# Nanobody design against asymmetrical bis(5'-nucleosyl)-tetraphosphatase from Bulleidia extructa

Target sequence: MKKEISCGAIVYRDDLKQRRFLVIHQVQGHWTFPKGHMEQGQDEFMTAKREVFEETNVKIQLLPGFRRGHHYLVMPSVWKKVIFFVAKALNGDLKPQLEEVCEVYWLTQEEVENILTYPSDSTIFQEAIDFFALDFNN

Starting nanobody, numbered sequentially: QVQLVESGGGLVRTGGSLRLSCAASGSTFGIISMKWYRQAPGLQREWIATISSEGSINYASSVEGRFTGSRENEETVYLYLNNLEPEDTAVYYCEVLIAVPLRSYWGQGTQVTVSS

Folding the sequences together gives this model.
Amino acid sequence: MKKEISCGAIVYRDDLKQRRFLVIHQVQGHWTFPKGHMEQGQDEFMTAKREVFEETNVKIQLLPGFRRGHHYLVMPSVWKKVIFFVAKALNGDLKPQLEEVCEVYWLTQEEVENILTYPSDSTIFQEAIDFFALDFNN
Amino acid sequence: QVQLVESGGGLVRTGGSLRLSCAASGSTFGIISMKWYRQAPGLQREWIATISSEGSINYASSVEGRFTGSRENEETVYLYLNNLEPEDTAVYYCEVLIAVPLRSYWGQGTQVTVSS
Repeated sequence: MKKEISCGAIVYRDDLKQRRFLVIHQVQGHWTFPKGHMEQGQDEFMTAKREVFEETNVKIQLLPGFRRGHHYLVMPSVWKKVIFFVAKALNGDLKPQLEEVCEVYWLTQEEVENILTYPSDSTIFQEAIDFFALDFNN
Repeated sequence: QVQLVESGGGLVRTGGSLRLSCAASGSTFGIISMKWYRQAPGLQREWIATISSEGSINYASSVEGRFTGSRENEETVYLYLNNLEPEDTAVYYCEVLIAVPLRSYWGQGTQVTVSS
């Protein structure tokens, strides 16, 4: 059985009391968070940072305490595991890596909840929102 | 409902310049991007530029360096077409993308014709 691991991040930016999240529109037509394959022996954190930057031109600072994932069959006998962290955007203008990503956007929570293609990404996104709520309340 | 009006097209000589405008009206809340496309006779519609609501601007490689997008405000964008060539002859369209619900709106287009 073959397993593929991808790492990415739910990236946020705060602009004058409005939080927005980094969302990509992949060339395959899916709306999701930036992520990519982890190479053998690579750190999950470094993979997430590298893939976010490569796909969107955004540099990030990962936050501790959030690691969520899901598995799915990509084709018979091939499993894919996707792991998401949460991260704060540091800087950088948006620039999609056009080989894989058509478009990149900063979207509000409501926009993300409406646009995500996969229910599993929506579930992880809600967990990230809950994580932020606990963090602020502490 | 969003209505889009493109303007600024016309006939221009090779090497010339034009400024295209796209103005959105109606229920324009929630626009996440305004995009430019073009379609020459007999060809598929070609993406040219995306201007996001946060100000990011990205271009197709075929026009990068010659075309420049800009945003006047949340409902109005421009496309400056410089160093025009006959191959740039097309109808230029504007598209608005709204995320809630996910929906796009298109204008009727403005004709650009570049003569030798």

All structures and binding effects described here were computed, and none was measured in a laboratory.

## Trial 1: L97Y and L102F

With L97Y and L102F, the nanobody underperformed the starting design, the initial reference, in silico. Both leucines sat in CDR3, L97 against target W31 and Y105, and L102 against target I115. The variant had no reliable pose, perhaps because one or both rings were too bulky.

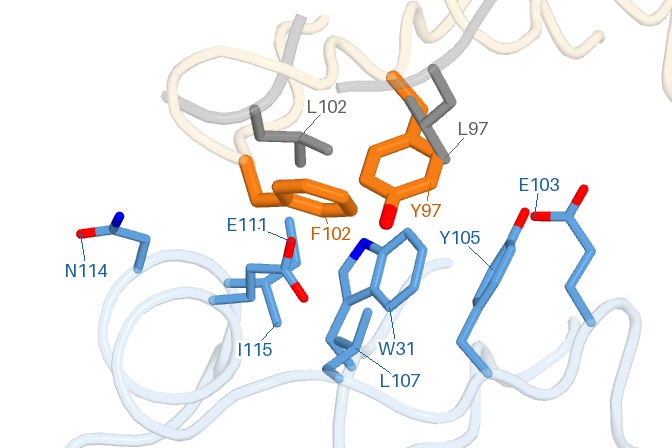
L97Y and L102F near target W31, Y105 and I115, with old side chains gray, new ones orange and target residues blue. In every panel, a dashed line is a polar contact in that particular model; only those that persist from model to model count as bonds in the text.

## Trial 2: S33G and E54Y

Combining S33G in CDR1 with E54Y in CDR2 sent computed binding sharply down. S33 had packed against and hydrogen-bonded to target Y105, while E54 had only grazed target W106. No dependable pose emerged. Losing the serine hydroxyl was a plausible cause, though neither change was tested alone.

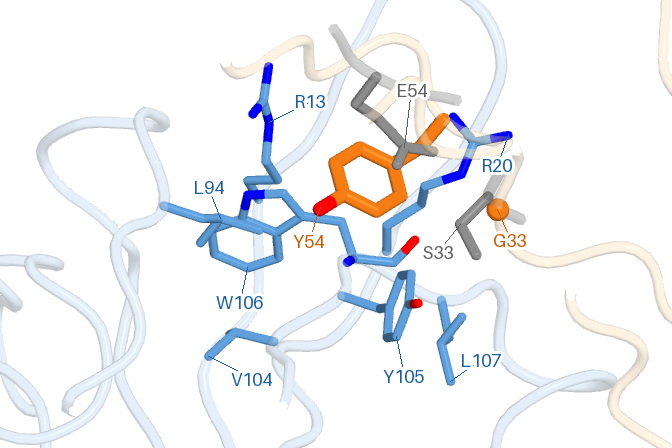
S33G and E54Y near target R13, R20, Y105 and W106.

## Trial 3: S52A and V100G

S52A with V100G came out far behind in the prediction. S52 in CDR2 had rested against target Y105, and V100 in CDR3 against target E110 and E111. The binder could no longer be placed with confidence. Glycine removes a side chain and loosens the backbone, either of which might have contributed.

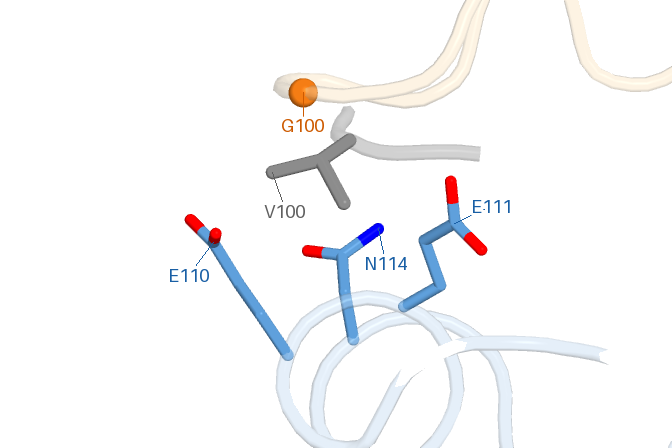
V100G laid onto the reference pose, beside target E110, E111 and N114.

## Trial 4: L97E

L97E alone was strongly disfavored by the calculation. No trustworthy pose was found once a carboxylate replaced the leucine lying against target W31 and Y105. Burying a charge against these aromatic rings, near acidic target E103, was probably costly.

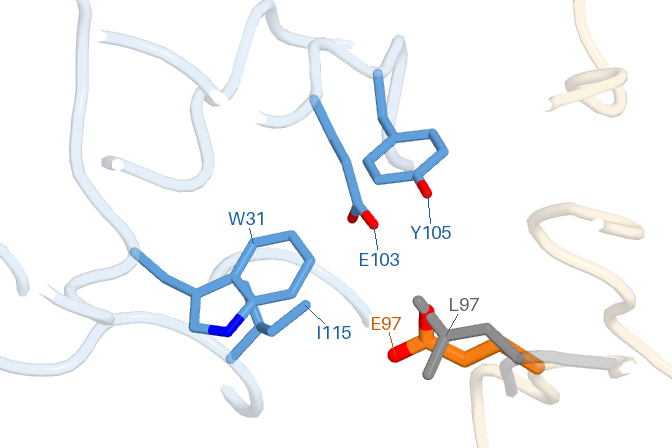
L97E laid onto the reference pose, near target W31, E103 and Y105.

## Trial 5: V100L and L102G

The variant carrying V100L and L102G was predicted to bind more weakly. L100 packed against target N114 instead of E110 and E111, and G102 lost the contact with target I115. Binder N58 also left target P96, and binder A99 lost its backbone hydrogen bond to target N114, suggesting a wider shift.

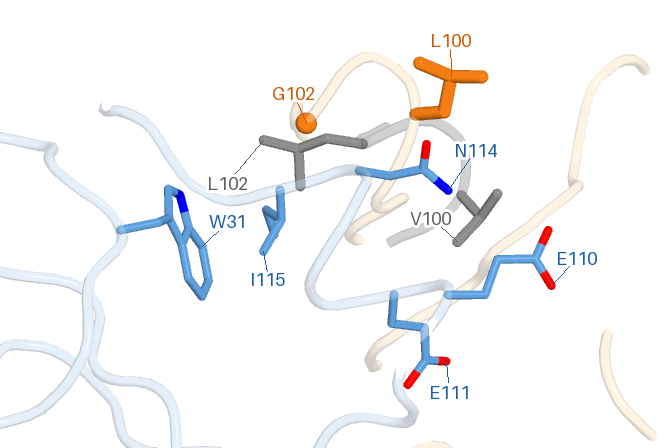
V100L and L102G near target E110, E111, N114 and I115.

## Trial 6: V100F and S104Y

V100F with S104Y outperformed the reference in silico and replaced it. F100 kept valine's contacts with target E110 and E111 and added N114, spanning more of that helix. S104, also in CDR3, had made no lasting contact, whereas the longer Y104 hydrogen-bonded to target H25 and E103. Either change or both could have supplied the gain.

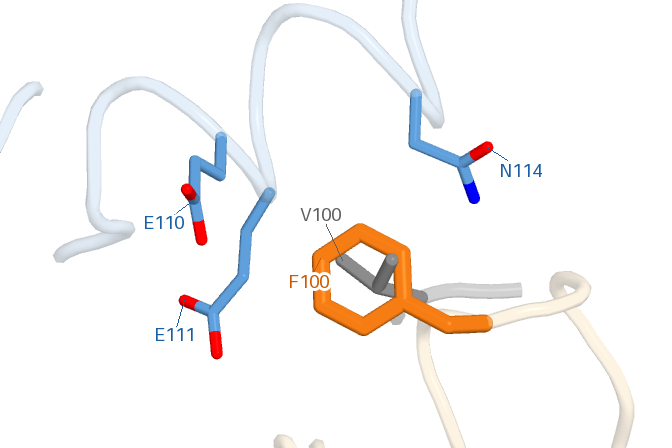
V100F beside target E110, E111 and N114.

## Trial 7: Y104F

Computed binding fell steeply with Y104F. Phenylalanine kept the ring but lacked the hydroxyl that had bonded to target H25 and E103, and the pose became uncertain. The ring by itself was evidently a poor match for this polar spot.

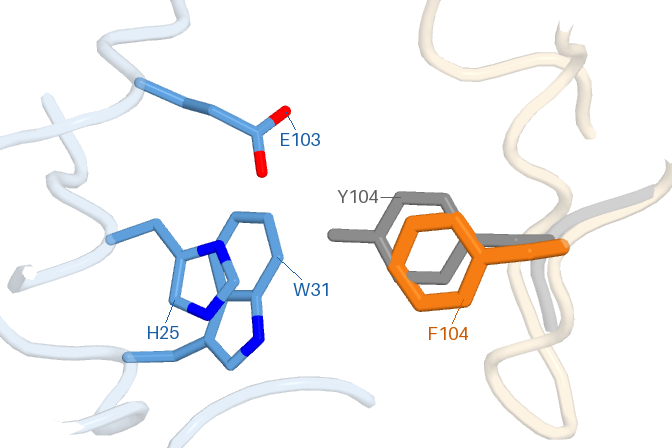
Y104F laid onto the reference pose, near target H25, W31 and E103.

## Trial 8: K35R and F100S

The calculation heavily disfavored K35R with F100S. K35 in CDR1 had formed a salt bridge with target E103, and F100 had covered target E110, E111 and N114. Arginine kept the charge in a bulkier shape, while serine gave up the ring's surface. Without a credible pose, their effects could not be separated.

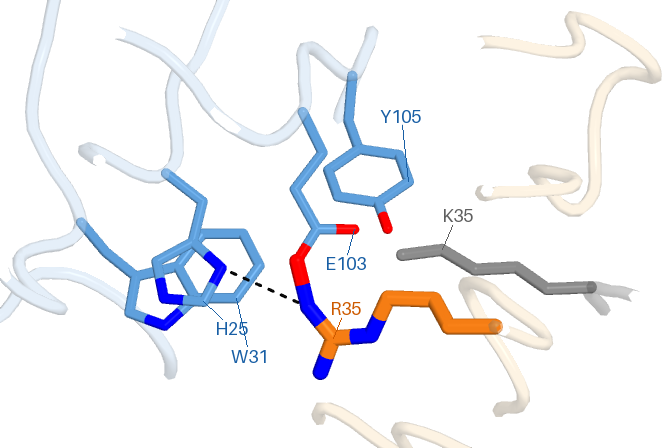
K35R near target H25, W31, E103 and Y105.

## Trial 9: S33I and F100E

S33I and F100E together underperformed by a wide margin in silico. Isoleucine could not reproduce serine's hydrogen bond to target Y105, and glutamate brought negative charge to the position facing target E110 and E111. Either could explain why no convincing pose was obtained.

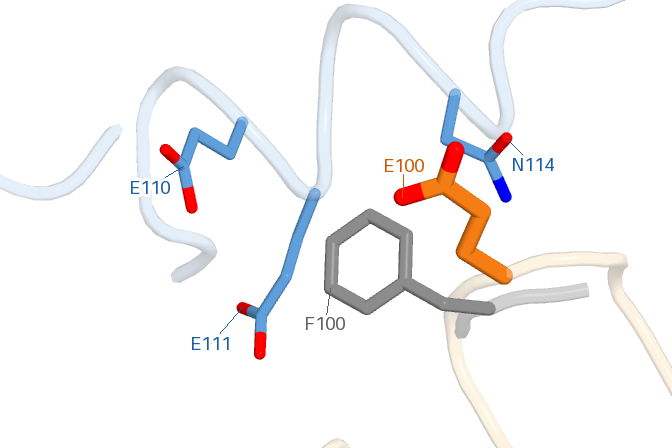
F100E laid onto the reference pose, beside target E110, E111 and N114.

## Trial 10: F100Y

F100Y came out behind in the prediction. Tyrosine retained the packing against target E110, E111 and N114 and added hydrogen bonds to the backbone of the two glutamates. The contacts did not explain the decline, although the new bonds may not have repaid the cost of stripping water from the hydroxyl.

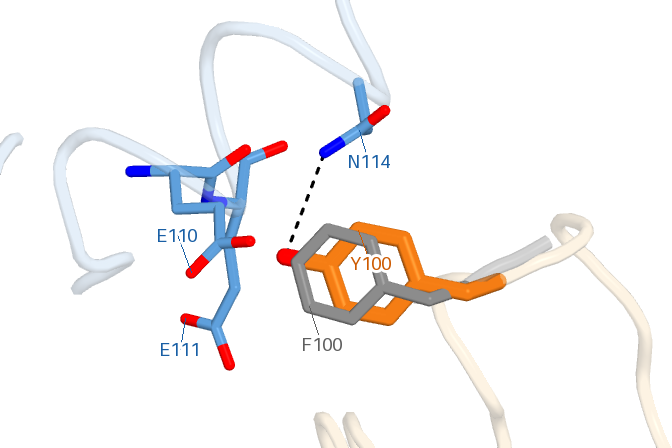
F100Y beside target E110, E111 and N114.

## Trial 11: G30N and F100M

With G30N and F100M, computed binding went down. Position 30 in CDR1 stayed peripheral, brushing target E110 instead of E111. M100 packed against target E110 and N114 but missed E111, and binder A99 lost its backbone hydrogen bond to N114. Flexible methionine may have supported the loop less well than a ring.

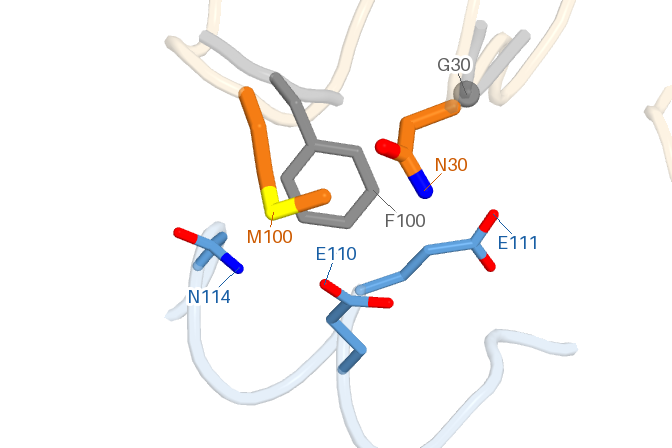
G30N and F100M near target E110, E111 and N114.

## Trial 12: Y104T

Y104T was predicted to bind much more weakly. Threonine had a hydroxyl but made no stable target contact, probably being too short to reach target H25 and E103. Binder L97 also lost its packing against target Y105. Together with Y104F, this suggested that both tyrosine's reach and its hydroxyl mattered.

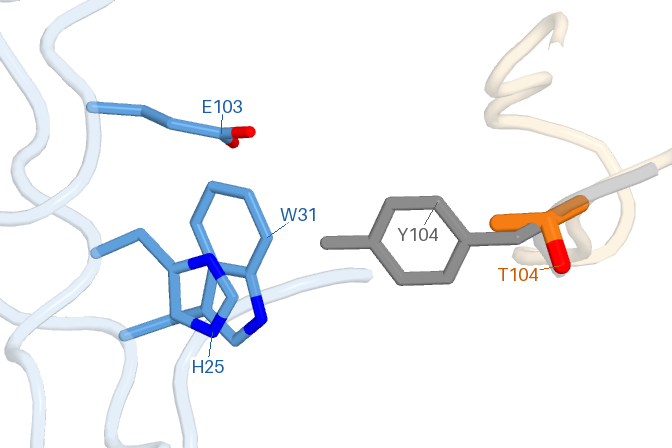
Y104T near target H25, W31 and E103.

## Trial 13: S52A and L102I

The pairing of S52A and L102I was favored by the calculation and became the reference. Position 52 only skimmed target Y105 before and after. L102 had by now been touching target W31 and I115, whereas I102 kept just I115, so the contacts did not account for the gain. S52A's presence here suggested that V100G had been the larger problem in trial 3.

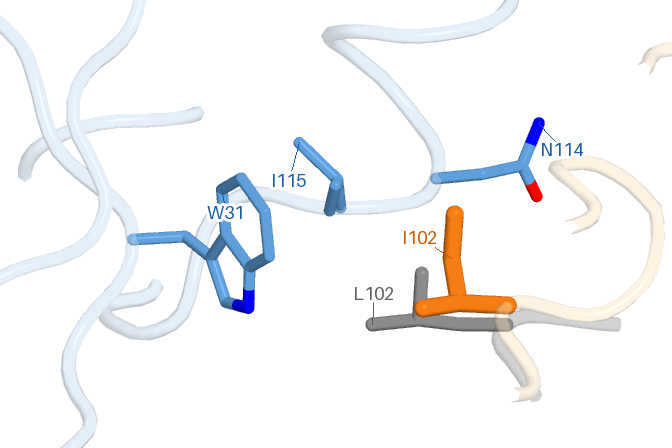
L102I near target W31, N114 and I115.

## Trial 14: F100I and Y104H

F100I plus Y104H finished well behind in the prediction. I100 packed against target E110 and N114 but not E111. H104, shorter than tyrosine, formed no persistent contact in place of the bonds to target H25 and E103. Both losses may have contributed.

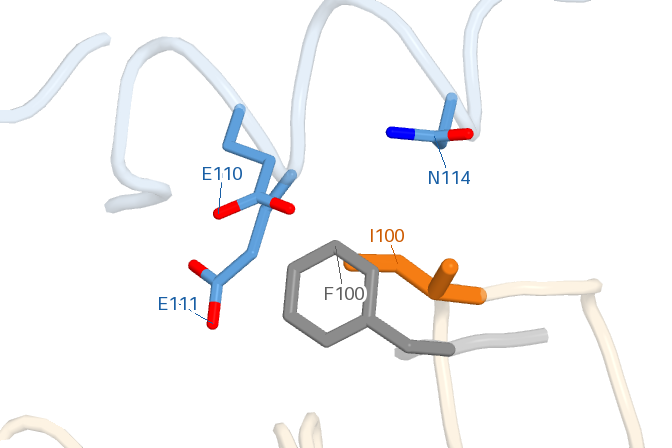
F100I beside target E110, E111 and N114.

## Trial 15: I102Q

The I102Q variant underperformed in silico. Glutamine still lay against target I115, but binder F100 lost its packing against target E110 and E111. A polar amide probably suited the nonpolar I115 less well and may have let the loop shift.

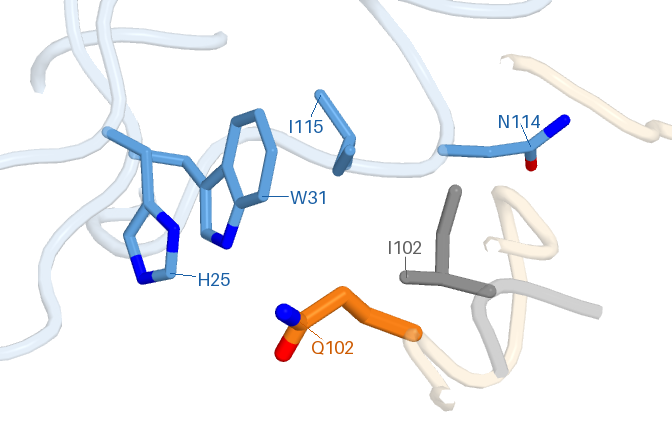
I102Q near target H25, W31, N114 and I115.

## Trial 16: E95D

Computed binding went up with E95D, which was kept. Neither acid at this CDR3 position held a contact with the target, but framework residue W47 gained packing against target L98. The effect was presumably indirect, with the shorter side chain letting the binder settle differently.

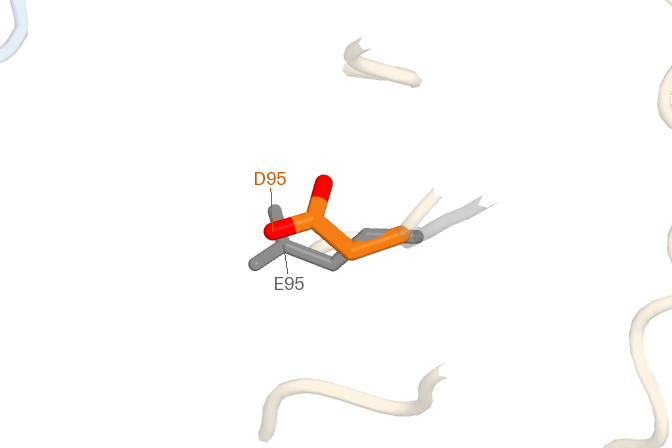
Close-up of E95D, with no target residue near enough to be drawn.

## The final design

The best design carried S52A, E95D, V100F, L102I and S104Y, and was predicted to bind much more tightly than the start, in a confidently modelled pose.

Final sequence: QVQLVESGGGLVRTGGSLRLSCAASGSTFGIISMKWYRQAPGLQREWIATIASEGSINYASSVEGRFTGSRENEETVYLYLNNLEPEDTAVYYCDVLIAFPIRYYWGQGTQVTVSS

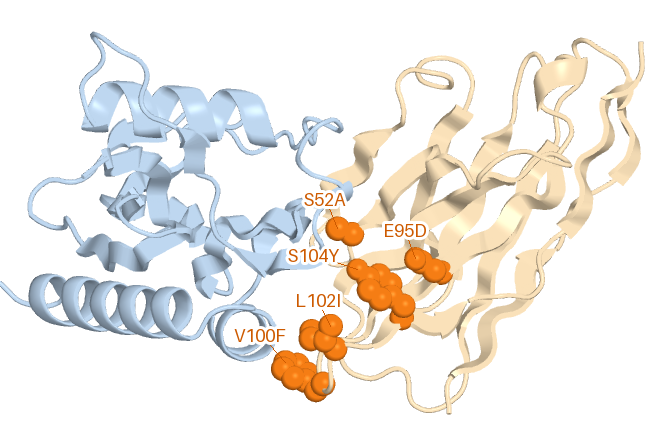
The final complex, with the target pale blue, the binder pale orange and side chains differing from the start as orange spheres.

## What this target wants from a binder

The predictions favored a largely hydrophobic CDR3 with one far-reaching polar group: L97 against target W31 and Y105, F100 across target E110, E111 and N114, I102 against target I115, and Y104 hydrogen-bonded to target H25 and E103. They also favored aspartate over glutamate at binder position 95.

Other contacts in the final model were never tested individually. Binder S33 hydrogen-bonded to target Y105, and the A99 backbone to target N114. Binder I32 packed against target Y105 and L107, and W47 against target L98. Binder K35, E54 and E64 formed salt bridges with target E103, R13 and K95, respectively.

The clearest things to avoid, judging from single changes in the calculations, were an acid at binder position 97, loss of the hydroxyl or the reach at 104, an added hydroxyl on F100, and glutamine at 102.